# Designing an antibody Fv against a MIP18 family-like protein

The target is a MIP18 family-like domain-containing protein from Planctomycetota.

Target sequence: MSDETTPQADPTTTPEATQGPDQEDILTALKAVKDPEIGVNIVDLGLIYAVQTREGEVDVEMTLTTPACPAGPQILGEATQVIESLQGVSKANVKLVMSPPWSPDRMSEDARDELGMF

Starting Fv, with heavy chain (HC) and light chain (LC) each numbered sequentially: VH: QVQLPESGPRLVKPSETLSLTCSVSGESISSGEYSWTWIRQHPGKGLEWIGNILRLGITRYSPSLKTRLTISIDTSKNQFYLRLNSATAADTAVYYCARDSFELDDDGYAHQVIAVWGQGTTVTVSS VL: DIVMTQSPLSLPVTPGEPASISCRSSQSLLDTSGYSQLDWYLQKPGQSPQLLIYLVSNRYSGVPDRFSGSGSGTYFTLKISRVEAEDVGVYYCMQDLQIPYTFGQGTKVEIK

Predicted structure:
Amino acid sequence: MSDETTPQADPTTTPEATQGPDQEDILTALKAVKDPEIGVNIVDLGLIYAVQTREGEVDVEMTLTTPACPAGPQILGEATQVIESLQGVSKANVKLVMSPPWSPDRMSEDARDELGMF
Amino acid sequence: QVQLPESGPRLVKPSETLSLTCSVSGESISSGEYSWTWIRQHPGKGLEWIGNILRLGITRYSPSLKTRLTISIDTSKNQFYLRLNSATAADTAVYYCARDSFELDDDGYAHQVIAVWGQGTTVTVSS
Amino acid sequence: DIVMTQSPLSLPVTPGEPASISCRSSQSLLDTSGYSQLDWYLQKPGQSPQLLIYLVSNRYSGVPDRFSGSGSGTYFTLKISRVEAEDVGVYYCMQDLQIPYTFGQGTKVEIK
């Protein structure tokens, strides 16, 4: 059943080993990073504003729940490292953005349930 | 006043496992804005980055060493470790542990720098 | 792997004179943020490496202002405006654009 005329499709050539992560993979990885004051991961908090991938680089725009969050260095650092640990990623460019300001409306339904918000 | 003393056997026989400990003092290894790094320096040659680990246990390894390499962390002991299997003479080096920290640039991007280094420990792989 | 090539490999200097070290990468170190991921380290005799400059031109805390860095893309320069006796040692450039992070082979600076 193998086809040697195309660079394709045999059971031993699972493409994940040679491809970088897609946006869903990156967002899933970022769920390991929590805001230490709130105890909720940064994806469910709605801190991730944009994710783009290109040629083994990942660009992330993200924010913090407050402009002077004392956990900022920790959160940005962990986000960078988590993304750079993914197979196929050579560099993560994590940018702190302040506009638009974060609001609780950005939290996922799961995060609101966890914090008792409705 | 962070200090990063390295420790472990100074002589390792070929085919055995090279094992080192970095004992972090002056701060908690659980301070999450840092990653913890191993670097080595070969005799008469330059520096080689080995890999690093976050407090969360997530690792990044140099591809050339990845199949033999384990970096681990024990936050309760404030230590992180290097284990390199199947040692050869090419693994003879001074081994440094280090702490990476994050710096923001003018545009708000986070950049990693290897700013705090241990004093280094020499490991010889020889019969 | 990105190969980092330094020049010169040995640099005898006279105190009070300027010194210059170059570093070339086998591919561009420019990231999508517009910064080149290039750092400089000094290893003084008998010591661990110490960070001098990060992101091409930013002096690390405590580094004297006689040290400066410049460059972009694939070519970078570390300059010492007035060499002092304490500046002897081996200087390394390092790229941290992608793993494995790689160092130049080093430039040994020593007093004539």
């Amino acid at each position: 059943m193998s086809d040697e005329t195309t660079p394709q499709a045999d059971p031993t050539t699972t493409p994940e080993a040679t491809q970088g992560p897609d946006q869903e993979d990156i967002l899933t990885a970022l769920k390991a990073v929590k805001d230490p004051e709130i105890g909720v991961n940064i994806v469910d908090l709605g801190l991730i504003y944009a994710v783009q991938t290109r040629e083994g680089e990942v660009d992330v725009e993200m924010t913090l729940t407050t402009p002077a969050c004392p956990a900022g260095p920790q959160i940005l650092g962990e986000a960078t490292q988590v993304i750079e640990s993914l197979q196929g990623v050579s560099k993560a460019n994590v940018k702190l953005v302040m506009s638009p300001p974060w609001s609780p409306d950005r939290m996922s339904e799961d995060a609101r349930d966890e914090l008792g918000m409705f | 006043q962070v200090q990063l003393p390295e420790s472990g056997p100074r002589l390792v026989k070929p085919s055995e496992t090279l094992s080192l400990t970095c004992s972090v003092s002056g701060e908690s290894i659980s301070s999450g804005e840092y990653s913890w790094t191993w670097i080595r320096q070969h005799p008469g040659k330059g520096l080689e980055w080995i890999g690093n680990i976050l407090r969360l246990g997530i690792t990044r390894y140099s591809p050339s060493l990845k199949t033999r390499l384990t970096i681990s962390i024990d936050t309760s002991k404030n230590q992180f470790y290097l284990r390199l299997n199947s040692a050869t003479a090419a693994d003879t080096a001074v081994y440094y542990c280090a702490r990476d920290s994050f710096e923001l640039d003018d545009d708000g991007y986070a950049h990693q720098v290897i700013a705090v280094w241990g004093q280094g420990t020499t490991v010889t792989v020889s019969s | 792997d990105i190969v980092m090539t330094q020049s010169p490999l040995s640099l005898p200097v006279t105190p009070g004179e300027p010194a210059s070290i170059s570093c070339r990468s086998s591919q561009s170190l420019l990231d999508t943020s517009g910064y080149s991921q290039l750092d400089w380290y000094l290893q003084k005799p008998g010591q661990s490496p110490q960070l001098l400059i990060y992101l091409v031109s930013n002096r690390y805390s405590g580094v004297p202002d006689r040290f400066s860095g410049s460059g972009s893309g694939t070519y970078f320069t570390l300059k010492i405006s007035r060499v002092e006796a304490e500046d002897v040692g081996v200087y390394y450039c390092m790229q941290d654009l992608q793993i494995p992070y790689t160092f130049g082979q080093g430039t040994k600076v020593e007093i004539k």

All structures and binding effects described here are computed, not measured.

## HC CDR1 and CDR2

What happens with HC E33->F, which puts an aromatic ring in place of a CDR1 glutamate resting against target P73? Predicted affinity increases, and this candidate becomes the parent. The phenylalanine lies against target P36, and a nonpolar ring probably suits this proline-rich surface better than a carboxylate does. CDR3 also resettles: HC F102 reaches target Q74, HC L104 reaches target P73 and HC Y109 reaches target V94. The gain comes despite lost hydrogen bonds from the HC A110 backbone to target V94 and from LC T32 to target D59.

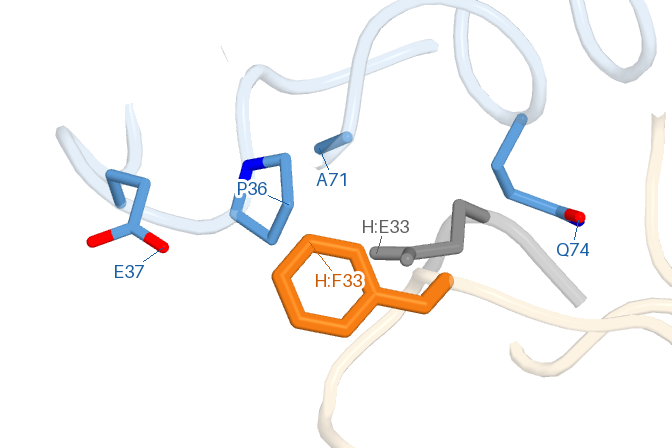
HC E33->F near target P36, A71 and Q74, with the old side chain in gray (overlaid on the new pose), the new one in orange and target residues in blue. Throughout, dashed lines are the polar contacts of just the one model drawn; only those that persist from model to model count as bonds in the text.

How does an aromatic ring fare in CDR2, where HC L54->W enlarges a leucine touching target E78 and Q81? The modelled interaction gets weaker, so the parent stays. Tryptophan keeps those neighbors and adds target V82, so the contacts alone do not explain the loss. The rigid indole may fit less comfortably against the helix, a reminder that touching more need not mean fitting better.

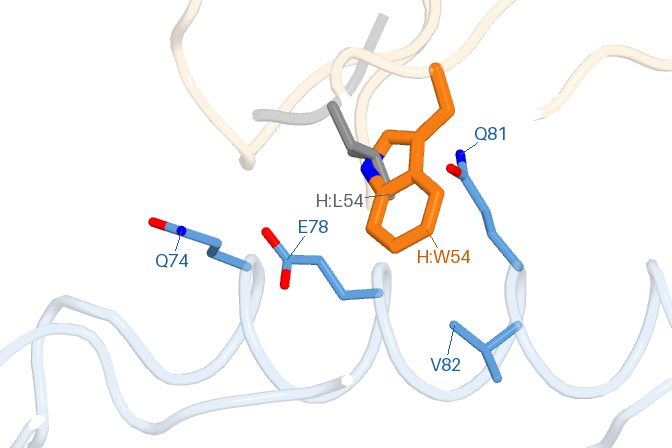
HC L54->W with target Q74, E78, Q81 and V82.

## HC CDR3 and the target helix

HC F102 lies along target P73, Q74, G77 and Q81, while HC A110 touches L76 on the same helix. What does HC F102->W/A110->P do here? Predicted binding is greatly reduced, and the Fv can no longer be placed reliably on the target. A larger ring and a stiffer backbone could each disturb CDR3, but this candidate cannot separate their effects.

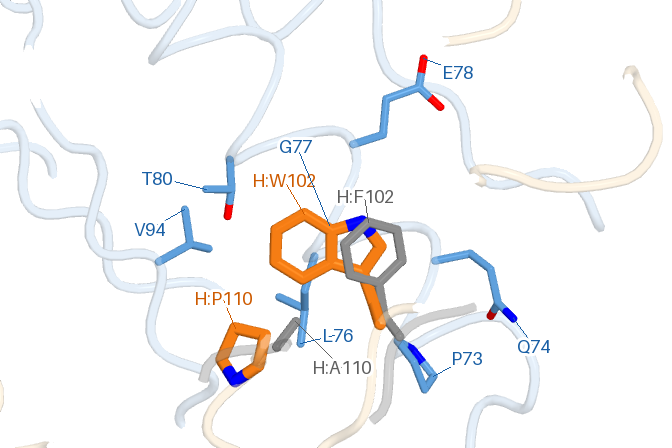
HC F102->W/A110->P with target P73, L76, G77, T80 and V94.

Could a charged side chain serve on that stretch from target P73 to Q81, as in HC F102->E? The replacement is strongly disfavored by the calculation, which finds no dependable arrangement of the complex. Target G77 has no side chain, so it probably leaves a shallow hollow that a flat ring covers well. Glutamate would give up that cover and bring a negative charge near target E78.

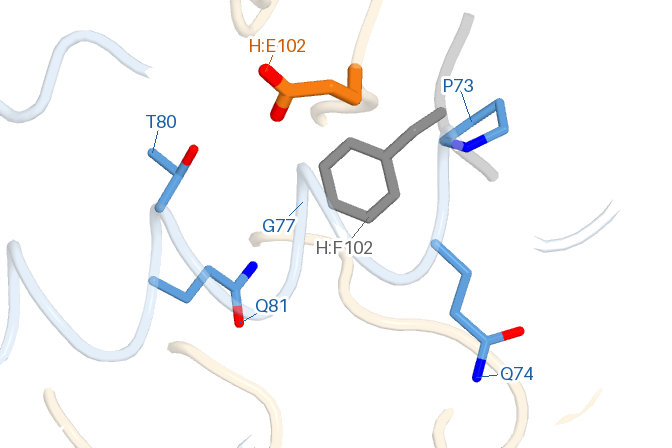
HC F102->E with target P73, Q74, G77 and Q81.

What about HC L104->A, which shortens a leucine whose contact in the parent is target P73? Predicted affinity decreases sharply, and the binding geometry becomes uncertain. The leucine appears to matter more than its modest contact suggests. A methyl group probably cannot fill the same nonpolar space, and the shape of the loop may suffer too.

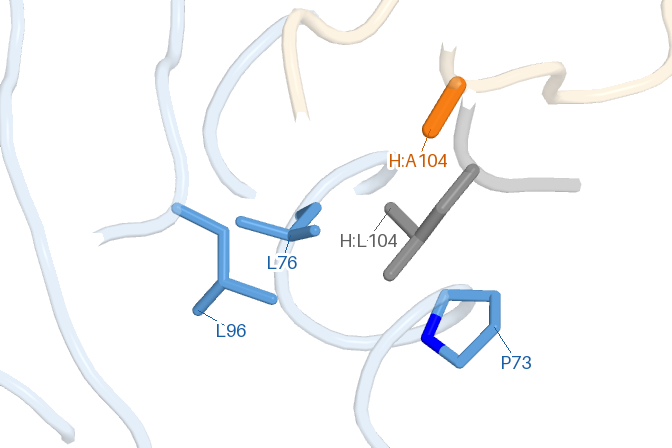
HC L104->A with target P73, L76 and L96.

HC F102->Q offers a neutral amide in place of the ring over target P73, Q74, G77 and Q81. Where does that leave the complex? The modelled interaction gets much weaker, again without a trustworthy pose. Because glutamine is uncharged, repulsion is unlikely to be the whole explanation for the glutamate result. The loss of a flat, hydrophobic face would account for both.

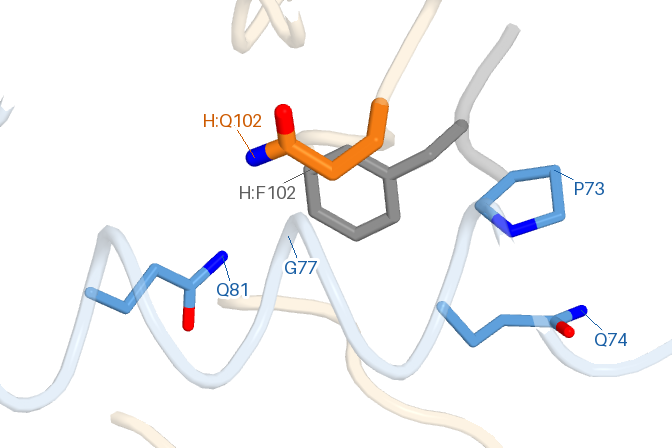
HC F102->Q with target P73, Q74, G77 and Q81.

## HC CDR2 and CDR3 along the helix

HC L56 in CDR2 only grazes target A32 and E78, and HC E103 in CDR3 just brushes target P73. What follows from HC L56->M/E103->K? Predicted binding is greatly improved, and this candidate takes over as the parent. Methionine settles against target A32, while lysine remains at the fringe of target P73. Elsewhere, HC N52 gains a hydrogen bond to target Q81, and HC L104 gains contact with target L76.

The longer, flexible methionine may reach the small alanine more easily, and reversing the charge at HC 103 may suit an acidic target even without a salt bridge. Since the replacements arrive together, neither can be given the credit.

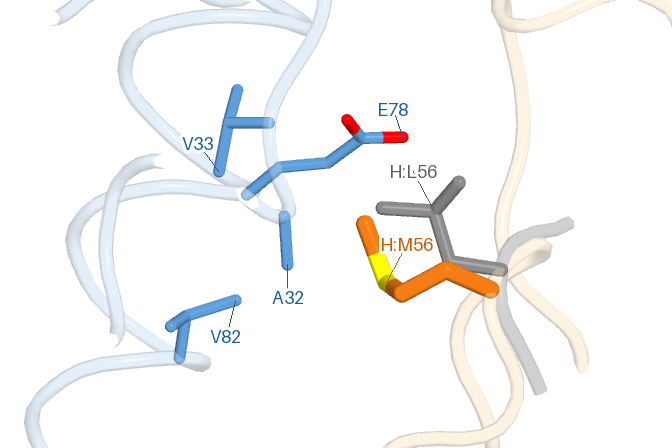
HC L56->M with target A32, V33, E78 and V82.

How does the interface respond to a change in branching? HC L54->I/L104->I swaps isomers at the leucine touching target E78 and Q81 and the one touching target P73 and L76. The pair is disfavored by the calculation and is not kept. HC I104 retains its partners, but HC I54 loses target E78. HC F102 also slips away from target Q74 and Q81, and HC Y109 from target V94. New backbone hydrogen bonds, from HC I58 to target Q81 and HC A110 to target V94, evidently do not compensate. Branching closer to the backbone may shift the loops, though either isoleucine could be responsible.

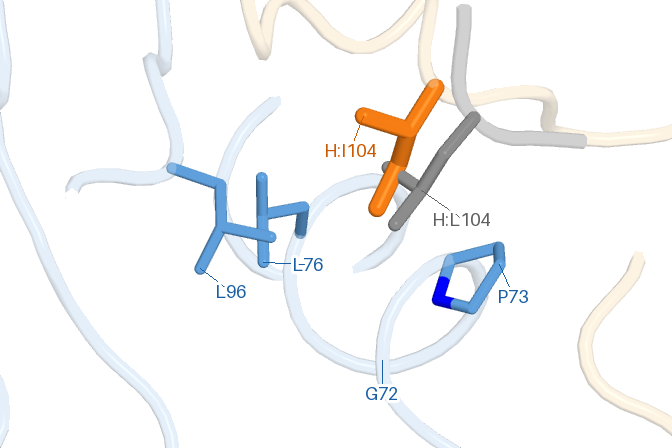
HC L104->I with target G72, P73, L76 and L96.

What does HC F102->W do alone, enlarging the ring that spans target P73, Q74, G77 and Q81? Predicted affinity decreases, and phenylalanine stays. Tryptophan still covers target P73, Q74 and G77, but no longer Q81. HC L104 loses target L76, and HC Q112 loses a hydrogen bond to target Q81. The indole seems able to occupy the site, though its bulk probably nudges the rest of CDR3 out of place.

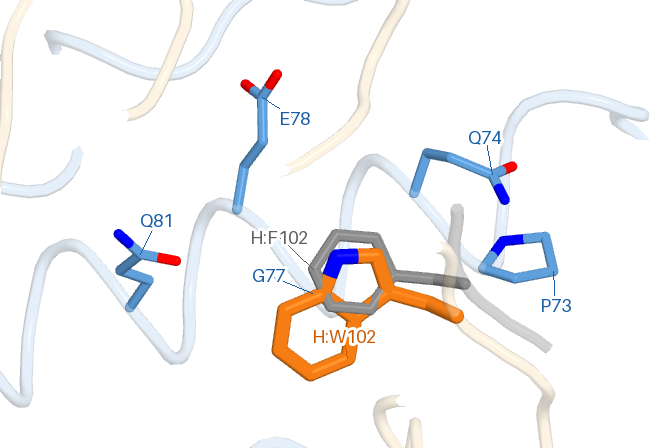
HC F102->W with target P73, Q74, G77, E78 and Q81.

## The target strand and the interface rim

HC S31 makes glancing contact with target P36, whereas HC Y109 stretches along target strand residues N93, V94 and K95. How does HC S31->D/Y109->I compare with the parent? Predicted binding is greatly reduced. The aspartate finds no lasting partner, and the isoleucine touches only target K95. HC F33 also loses its contact in the parent with target A71, and HC F102 loses target P73. Isoleucine probably cannot span the strand as tyrosine does, but an extra negative charge facing an acidic target may contribute as well.

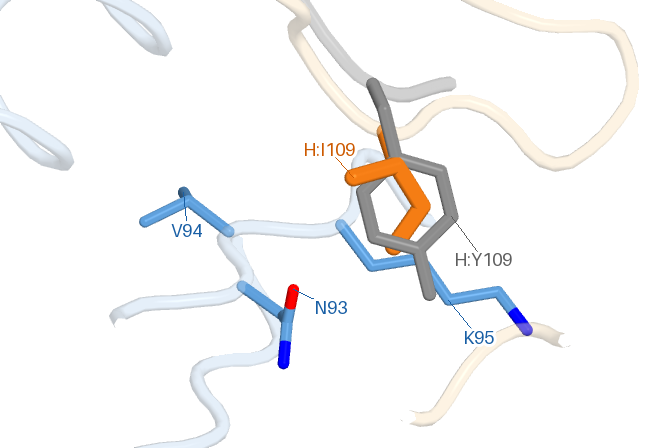
HC Y109->I with target N93, V94 and K95.

HC Y34 hydrogen-bonds to target Q74 through the backbone, and HC R60 leans on target Q81 while forming a salt bridge with target E84. What is the effect of serine at each, HC Y34->S/R60->S? The modelled interaction gets weaker, leaving the parent in place. The backbone bond survives, but HC S60 scarcely reaches target Q81 and has no salt bridge. HC F102 loses target Q81 too. The missing arginine is a plausible cause, although the tyrosine ring might also help support the loops.

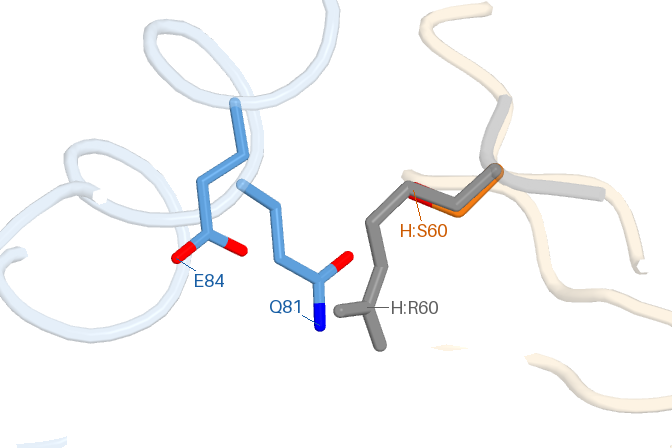
HC R60->S with target Q81 and E84.

## HC CDR3 and its neighbors

What comes of HC A110->P by itself, at the alanine touching target L76? Predicted binding is essentially unchanged, and the parent keeps its alanine. Proline holds on to target L76 and adds G77, while the HC F102 contact and HC Q112 hydrogen bond with target Q81 disappear. These changes may roughly cancel. Neither this replacement nor HC F102->W alone reproduces the large predicted loss of their earlier pairing, which could reflect the combination or the different parent.

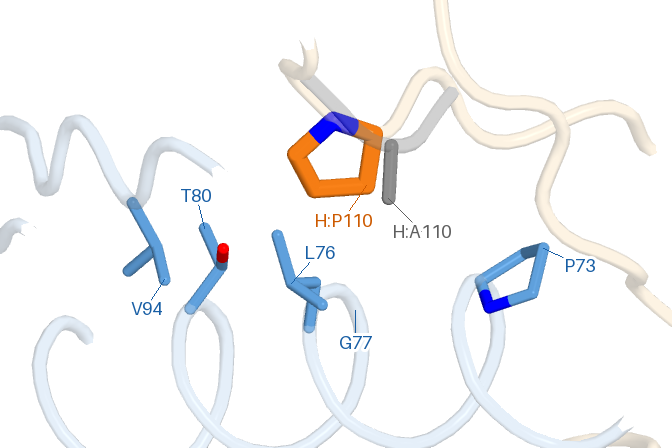
HC A110->P with target P73, L76, G77, T80 and V94.

How do polar rings behave on the helix? HC L54->Y/F102->H replaces the leucine at target E78 and Q81 along with the phenylalanine at target P73, Q74, G77 and Q81. The calculation strongly disfavors this candidate and cannot settle on a pose. Histidine is smaller and more polar than phenylalanine, and tyrosine adds bulk where tryptophan already lowered predicted affinity. Either or both could be at fault.

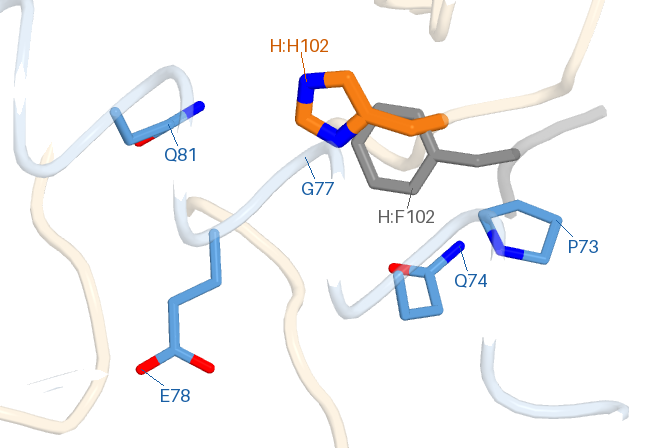
HC F102->H with target P73, Q74, G77, E78 and Q81.

HC F102->S/Y109->D exchanges the ring over target P73, Q74, G77 and Q81, and the ring along target N93, V94 and K95, for short polar groups. Can these take over? Predicted affinity falls steeply, with no reliable model of the complex. CDR3 presumably loses its cover of helix and strand at once. Polar replacements at HC 102 alone already caused large predicted losses, so little can be concluded about the aspartate.

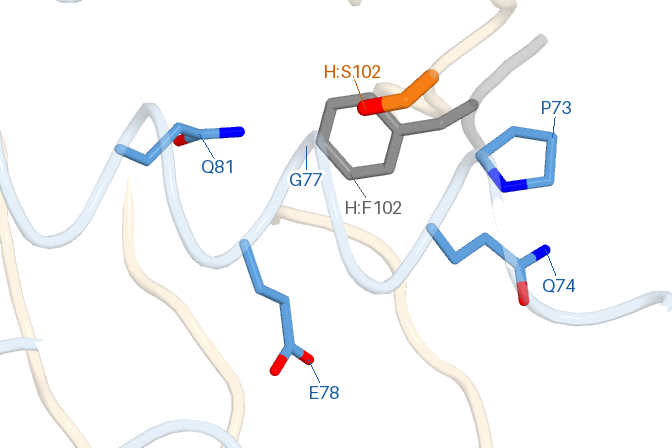
HC F102->S with target P73, Q74, G77, E78 and Q81.

And what does a single hydroxyl do, added by HC F102->Y to the ring on target P73, Q74, G77 and Q81? Predicted binding is reduced, so phenylalanine remains. The pattern matches tryptophan's: the ring keeps target P73, Q74 and G77 but loses Q81, HC L104 leaves target L76, and HC Q112 loses its bond to target Q81. The site seems to have little room for anything beyond a plain phenyl ring.

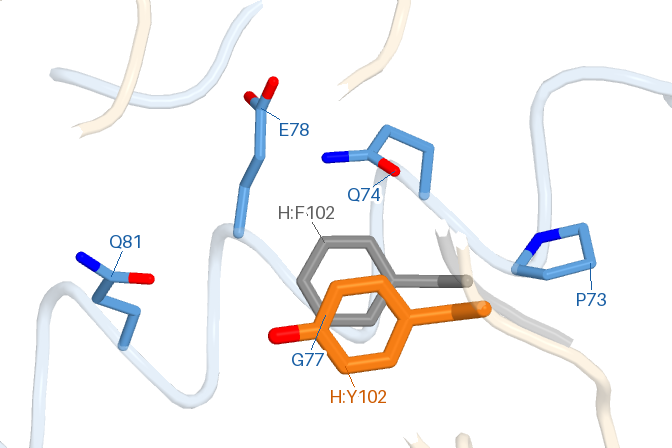
HC F102->Y with target P73, Q74, G77, E78 and Q81.

## The interface as a whole

The best design carries HC E33->F/L56->M/E103->K. Its predicted binding is greatly improved over the start, and its interface is modelled with confidence.

Final sequences: VH: QVQLPESGPRLVKPSETLSLTCSVSGESISSGFYSWTWIRQHPGKGLEWIGNILRMGITRYSPSLKTRLTISIDTSKNQFYLRLNSATAADTAVYYCARDSFKLDDDGYAHQVIAVWGQGTTVTVSS VL: DIVMTQSPLSLPVTPGEPASISCRSSQSLLDTSGYSQLDWYLQKPGQSPQLLIYLVSNRYSGVPDRFSGSGSGTYFTLKISRVEAEDVGVYYCMQDLQIPYTFGQGTKVEIK

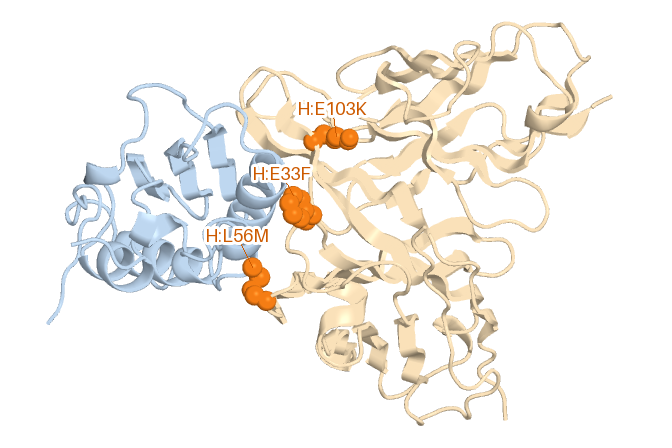
The whole final complex, with the target in pale blue, the binder in pale orange and side chains that differ from the start as orange spheres.

The predictions favor closely fitted nonpolar side chains on the target helix. Phenylalanine at HC 102 covers target P73, Q74, G77 and Q81, leucine at HC 104 meets target P73 and L76, and leucine at HC 54 meets target E78 and Q81. Phenylalanine is also preferred to glutamate at HC 33, beside target A71 in the final model. Methionine at HC 56, against target A32, and lysine at HC 103 are favored as a pair, while HC 110 accepts alanine or proline.

Polar contacts surround this core. HC R55 and R60 form salt bridges with target E78 and E84, and HC N52 and Q112 hydrogen-bond to target Q81. On the target strand, HC Y109 spans N93 to K95, HC G108 bonds backbone to backbone with L96, and LC T32 bonds to N93. None of these binder residues is tested alone, though paired replacements that remove HC R60 or Y109 are disfavored.

The calculation argues most strongly against giving up the ring at HC 102 for a polar or charged side chain, and against shrinking HC L104 to alanine. Larger rings at HC 54 or 102 also lower predicted affinity, so the modelled preference is for a matching shape over extra bulk.